Designing a minibinder against a macro domain protein

The site on this target, a macro domain-containing protein from a marine sediment metagenome, poses a mixed chemical problem. A binder must cover leucine, methionine and tryptophan side chains on helices while also accommodating a neighboring strand and scattered charges. The starting binder has 94 residues and meets the site mainly through helix 3.

Target sequence: MKEVTGDLWIVKADARVITTNGVVKKNGAAVMGRGVALQAAQRFPDLPLLLGHSIKRWGNIPQNFEFGDVTVVTLPVKHHWGERASLSLITSSIRLLTQLTDMMAWKVVVLPRPGCGNGGLSWGAVRPVIAPLLDDRFTIAYQAGLC

Starting binder: MKKEKELEFPSGSEIVAEIKKIVKKNDFEKLEEFVEIFEKWSKKFSENELILIILAFQSMYFRLRKSNNKKLEKEFKKVFKILYKEVEKLEAEK

Co-folded model of the target and the binder:
């Protein structure tokens, strides 16, 4: 697992991970909340409906979507946007992310610090749990003064 | 074709890699052959493996739909029908 200071959307990668919750609105759109998930929805307006449909069919697990040359991967960190992030959900999401990475043969996957910031977890609590589950295909991208 | 028969039980990642090649080359005839064999292979995967394969194929399907290759898109949808049927069967057995 690598760590860099940088913008998730600029760092060179095969797949870009956003942290998400499991809530779907009545119109079928996923609730994107704030932070990186909102940034993704602003960049790719189709994403909330695509994610909402996938959550209804497959549950609150990692999903992937291609928008032109950009691959966005969702990483559930909480079940409801109003909750703190769950370290057990982050762990299961990371395990599925690694299996999906193997399946897709991605060489470089960039992700934020899962469950940090709006999720209310410290990186010091999350890093020891997820770092043993990840390898050098995965890069944590963070910006100074955030989480 | 004959070497593909020698791989009786490919891994999920081998299946994803094979279909990526077929889709990239726009090879409809090879996709038809894949669909016929895939129904047999799909019965040997766990529910978790099938879900991961579905997730991988959704990414490719979205790309195909935007390419306006309707013949290839229609044939690729048969792969989803096979996958969904098998997942539903396994969920019903719980």
């Amino acid at each position: 697992m690598k760590e860099v200071t940088g913008d998730l959307w600029i760092v060179k990668a095969d797949a870009r991970v956003i942290t998400t919750n499991g809530v779907v609105k009545k119109n079928g759109a996923a609730v994107m909340g704030r932070g990186v998930a909102l940034q993704a929805a602003q960049r790719f307006p189709d994403l909330p409906l695509l994610l909402g449909h996938s959550i209804k069919r497959w549950g609150n697990i990692p999903q992937n979507f291609e928008f032109g040359d950009v691959t966005v991967v969702t990483l559930p960190v909480k079940h409801h946007w109003g909750e703190r992030a769950s370290l057990s959900l982050i762990t299961s999401s990371i395990r599925l992310l690694t299996q999906l990475t193997d399946m897709m043969a991605w060489k470089v996957v960039v992700l934020p610090r899962p469950g940090c910031g709006n999720g209310g977890l410290s990186w010091g609590a999350v890093r020891p749990v997820i770092a043993p589950l990840l390898d050098d295909r995965f890069t944590i991208a963070y910006q100074a003064g955030l989480c | 074709m004959k070497k593909e028969k020698e791989l009786e039980f490919p891994s999920g990642s081998e299946i994803v890699a094979e279909i990526k090649k077929i889709v990239k080359k726009n090879d409809f005839e090879k996709l038809e052959e894949f669909v016929e064999i895939f129904e047999k292979w799909s019965k040997k995967f766990s529910e978790n493996e099938l879900i991961l394969i579905i997730l991988a194929f959704q990414s490719m399907y979205f790309r195909l739909r935007k390419s306006n290759n309707k013949k290839l898109e229609k044939e690729f949808k048969k792969v989803f029908k096979i996958l969904y049927k098998e997942v539903e069967k396994l969920e019903a057995e719980k």

Every structure and outcome here is computed, not measured. Each step mutates the parent, the best design so far, and is compared with it.

Step 1. Leu55Ala shortens a helix 3 residue that rests on target Ile61 and makes a backbone hydrogen bond to target Asn64. The variant is predicted to underperform the parent and is dropped. No reliable binding arrangement emerges, suggesting that this position needs more nonpolar bulk than a methyl group.

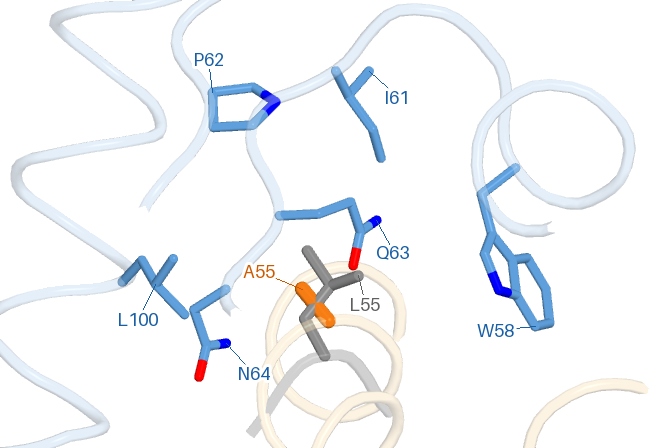
Leu55Ala near target Ile61 and Asn64, with the old side chain gray, the new one orange and target residues blue. Throughout, dashed lines are the polar contacts of just the one model drawn; only those that persist from model to model count as bonds in the text.

Step 2. Arg63Lys alters helix 3's salt bridge partner for target Glu66. The variant is an equivalent binder in the model, so the parent stays. Lysine keeps the bridge, and either positive group appears to serve.

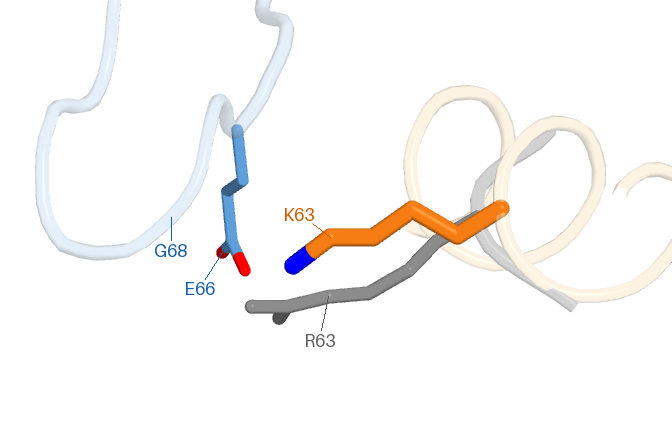
Arg63Lys with target Glu66 and Gly68, the old binder laid onto the new pose.

Step 3. Tyr84Glu replaces a helix 4 ring lying against target Trp58. Predicted affinity increases, and the mutation is kept. Glutamate still touches the tryptophan and adds a salt bridge to target Arg57, the likely source of the gain. Binder Ala56, Ser59 and Phe62 also pick up contacts.

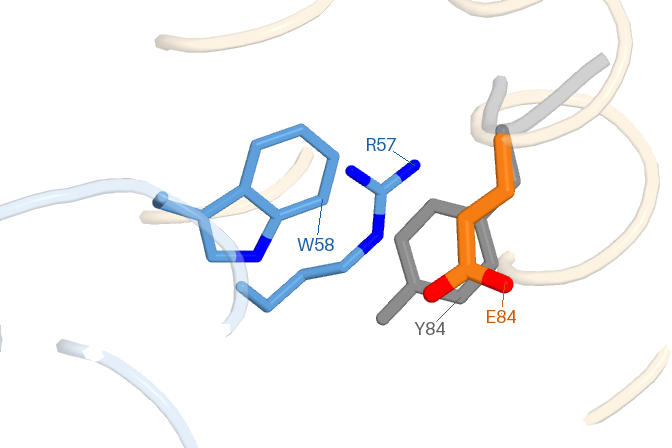
Tyr84Glu beside target Arg57 and Trp58.

Step 4. Ser59Gly removes a helix 3 side chain that lies along target residues 64 to 66 and hydrogen-bonds to Asn64. The model says the interface strengthens, and this becomes the parent. Gly59 forms backbone-to-backbone hydrogen bonds with target Asn64 and Glu66, probably because the helix can now approach the strand more closely.

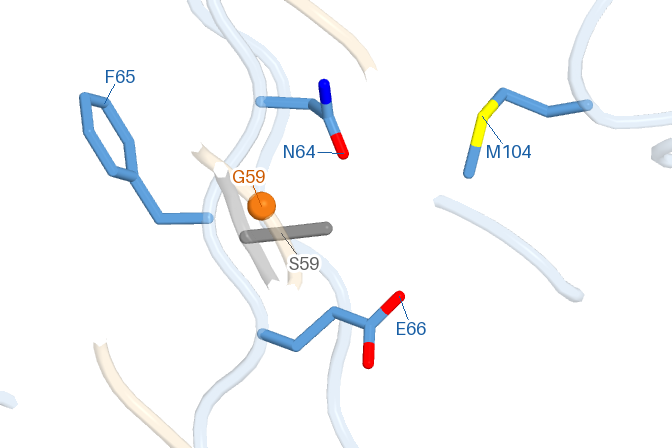
Ser59Gly against target Asn64, Phe65 and Glu66.

Step 5. Gly12Ala adds a methyl group where helix 1 grazes target Met103. The variant is expected to bind worse and is discarded. Alanine does contact the methionine, but binder Ile53 loses it, and binder Asn48 loses its hydrogen bond to target Gln99. The extra bulk may nudge helix 3 away.

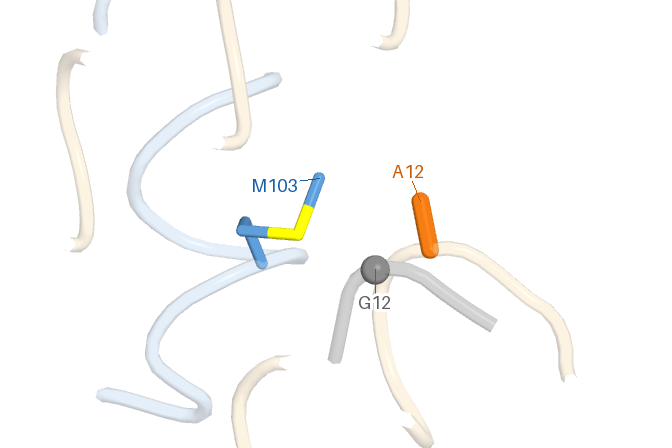
Gly12Ala next to target Met103.

Step 6. Gln58Asn shortens a helix 3 residue that hydrogen-bonds to target Ser54 and Gln63. The variant matches the parent in predicted binding and is not adopted. Asparagine only brushes its neighbors, so those bonds seem to contribute little.

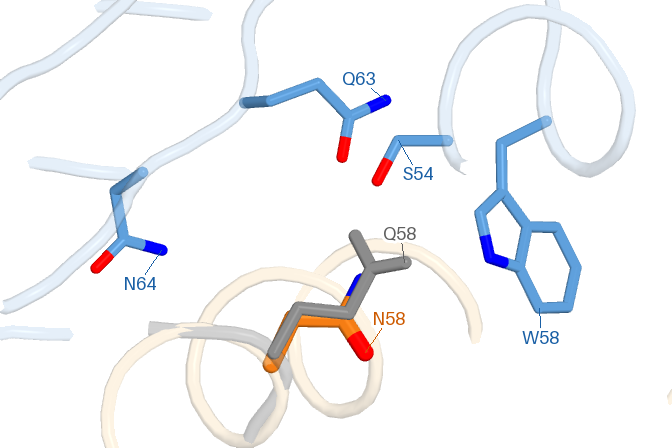
Gln58Asn among target Ser54, Trp58, Gln63 and Asn64.

Step 7. Ser13Lys+Leu55Met changes a helix 1 serine that skims target Asp102 and Met103, along with the leucine on target Ile61. The variant is a stronger binder in the model, and both mutations carry forward. Lys13 lies against target Met103, while Met55 reaches target Pro62, Leu96 and Leu100. Flexible methionine plausibly fits this nonpolar patch well, but neither mutation can be credited alone.

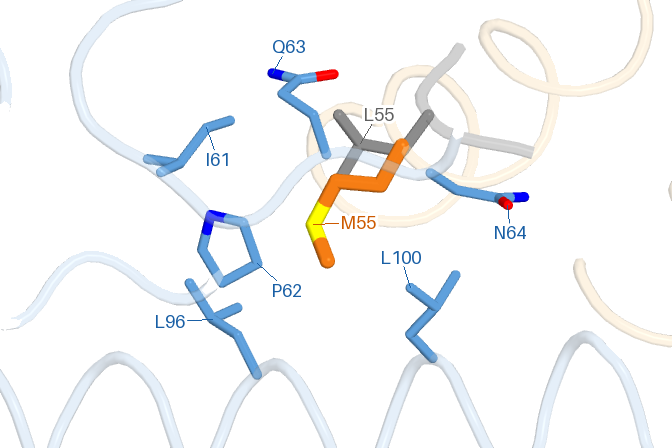
Leu55Met with target Ile61, Pro62, Leu96 and Leu100.

Step 8. Leu52Gln puts an amide where helix 3 presses on target Gln99 and Met103. Predicted affinity decreases, so leucine stays. Glutamine keeps both contacts and hydrogen-bonds to Gln99, but binder Asn48 loses its own bond to that residue, and binder Ala56 loses one to target Asn64. These greasy surroundings probably suit a hydrocarbon better.

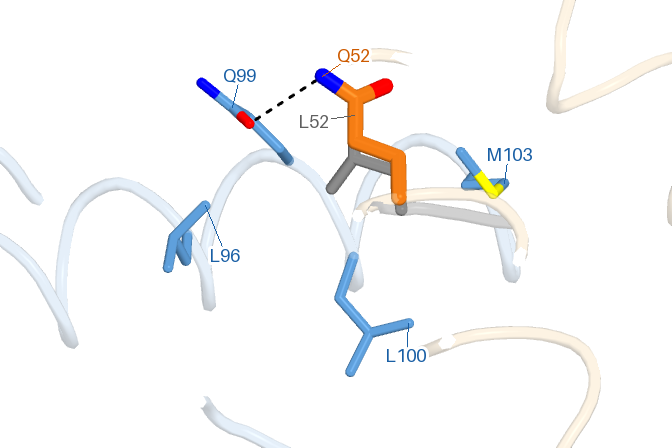
Leu52Gln near target Leu96, Gln99, Leu100 and Met103.

Step 9. Ile53Leu moves the branch point of a helix 3 side chain touching target Met103. The modelled interface strengthens, and the mutation is kept. Leucine touches the same residue, and binder Gln58 regains a hydrogen bond to target Gln63 that was lost in step 7. The contacts explain little, though leucine's greater preference for helices may help.

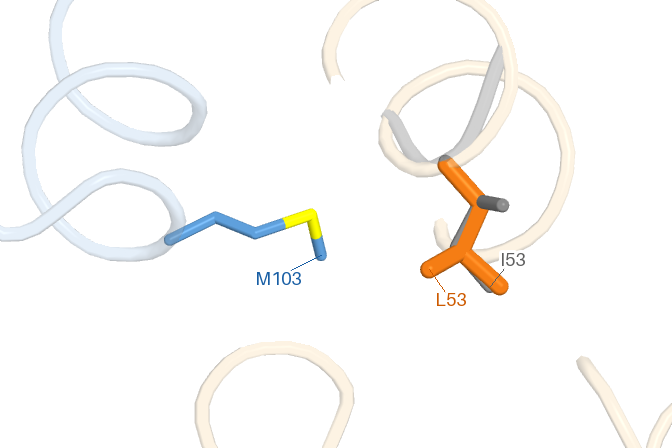
Ile53Leu against target Met103.

Step 10. Gly59Lys places a long side chain where the binder's backbone bonds to that of target Asn64. The variant is expected to bind far worse and is rejected. The model cannot place the binder with confidence. Since glycine also beats serine here, lack of room is the likely cause.

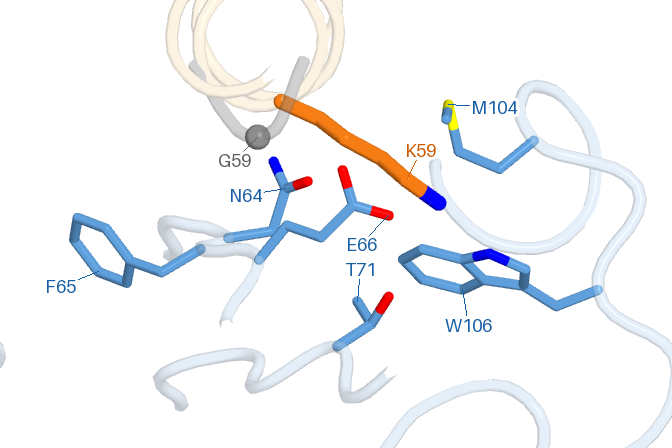
Gly59Lys with target Asn64, Phe65, Glu66 and Met104.

Step 11. Leu52Ile swaps isomers at the contact with target Gln99 and Met103. Predicted binding matches the parent, which is retained. Isoleucine keeps both contacts and adds target Leu96, suggesting that nonpolar character matters more here than exact shape.

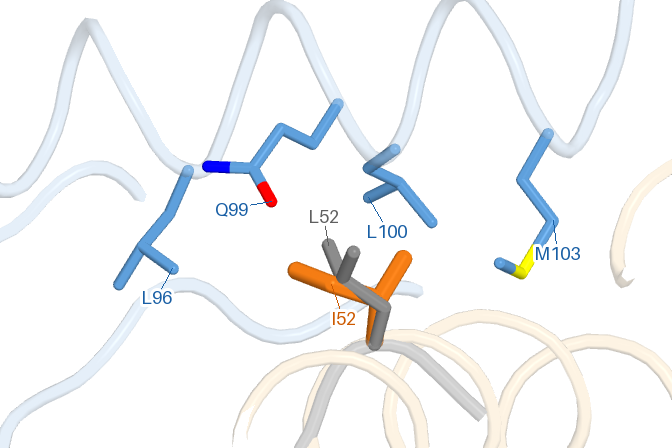
Leu52Ile near target Leu96, Gln99 and Met103.

Step 12. Lys13Gln+Leu53Asp changes two residues that rest on target Met103. The variant is a weaker binder in the model, and neither mutation is kept. Gln13 holds its contact, but Asp53 nearly loses the methionine and binder Leu52 loses it altogether. A carboxylate beside a nonpolar side chain is a plausible cause, although the pair is not separated.

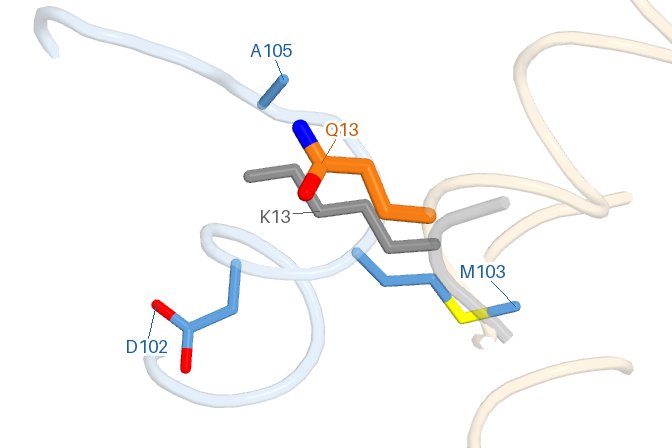
Lys13Gln with target Asp102, Met103 and Ala105.

Step 13. Phe62Pro replaces a helix 3 aromatic ring touching target Leu50. Predicted affinity increases, giving a new parent. Proline sits against target Phe65, Glu66 and Phe67, and binder Gly59 regains its backbone bond to Glu66, whose salt bridge passes from binder Arg63 to Lys20. Proline often disrupts helices, but here its compact ring may let the binder settle against the strand.

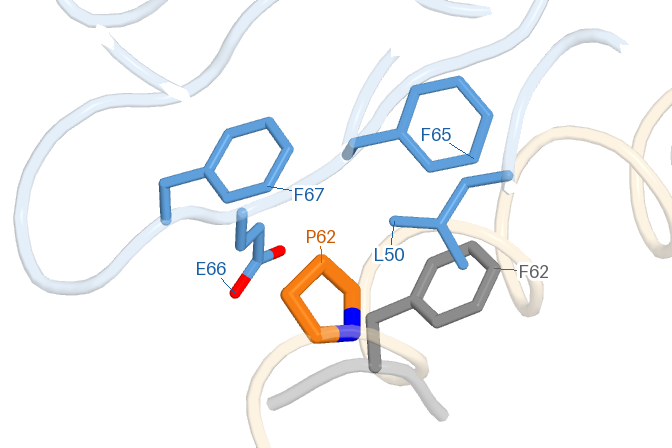
Phe62Pro with target Leu50, Phe65, Glu66 and Phe67.

Step 14. Leu83Phe enlarges a helix 4 residue at the fringe of target Trp58. The model says the interface weakens, so leucine remains. Phenylalanine makes no lasting target contact, while binder Lys13, Met55 and Gln58 each lose one. The ring may disturb the binder's own packing.

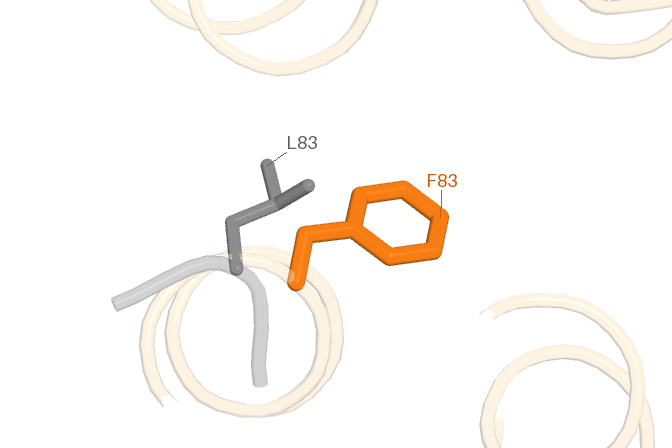
Leu83Phe, with no target residue close enough to be drawn.

Step 15. Leu7Lys+Gln58Ser+Tyr61Lys changes a loop leucine with no stable target contact, the glutamine touching target Ser54 and Gln63, and a helix 3 tyrosine grazing target Leu50. The variant is expected to bind better, and all three are kept. Lys7 stays clear of the target, Ser58 hydrogen-bonds to Gln63, and Lys61 lies on Leu50, presumably through its hydrocarbon stem. Their individual contributions are unknown.

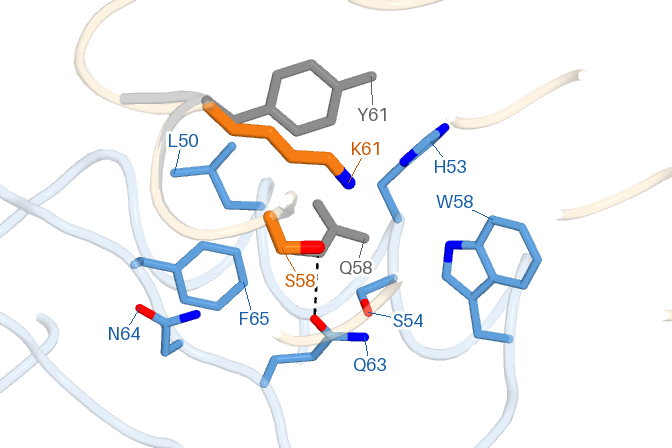
Gln58Ser+Tyr61Lys with target Leu50, Ser54 and Gln63.

Step 16. Lys13Glu reverses the charge of a helix 1 residue lying on target Met103. The variant matches the parent in predicted binding, so lysine stays. Glutamate keeps the contact, which suggests that the side chain's stem matters more than its charge.

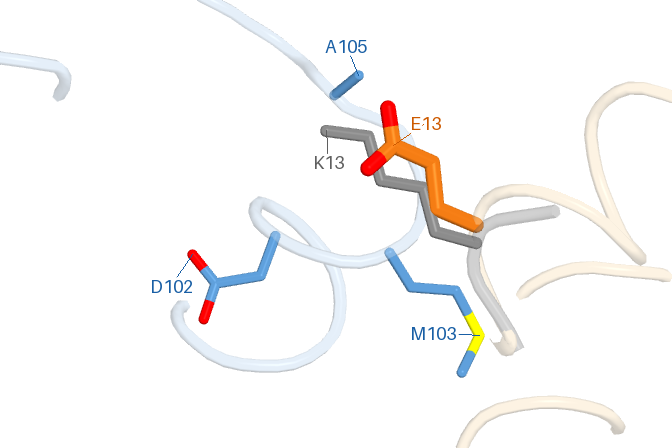
Lys13Glu near target Asp102, Met103 and Ala105.

The best design overall comes from step 15. It is predicted to bind far better than the start, with a confidently modelled interface, and carries Leu7Lys+Ser13Lys+Ile53Leu+Leu55Met+Gln58Ser+Ser59Gly+Tyr61Lys+Phe62Pro+Tyr84Glu.

Final binder: MKKEKEKEFPSGKEIVAEIKKIVKKNDFEKLEEFVEIFEKWSKKFSENELILLIMAFSGMKPRLRKSNNKKLEKEFKKVFKILEKEVEKLEAEK

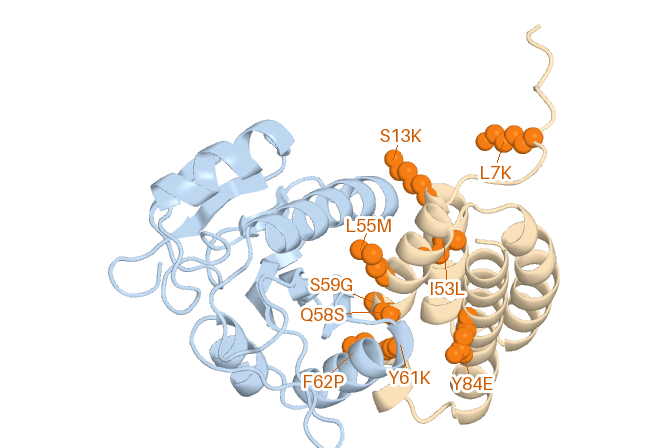
The whole final complex, target pale blue and binder pale orange, with side chains that differ from the start as orange spheres.

The predictions favor nonpolar cover for target Leu96, Leu100 and Met103: leucine or isoleucine at binder position 52, leucine at 53 and a sizeable side chain such as methionine at 55, supported by Val16. Along the target strand from Asn64 to Phe67, they favor a close approach, with glycine at binder position 59 for backbone hydrogen bonds and proline at 62. Charges suit the edges, where binder Glu84 pairs with target Arg57 and binder Lys20 with target Glu66. Binder Ile54, Phe80 and Glu84 cover target Trp58, while binder positions 13, 58 and 63 tolerate some variation.

The predictions most strongly disfavor bulk at binder position 59. They also argue against alanine at 12 or 55, glutamine at 52, phenylalanine at 83 and, less certainly, aspartate at 53.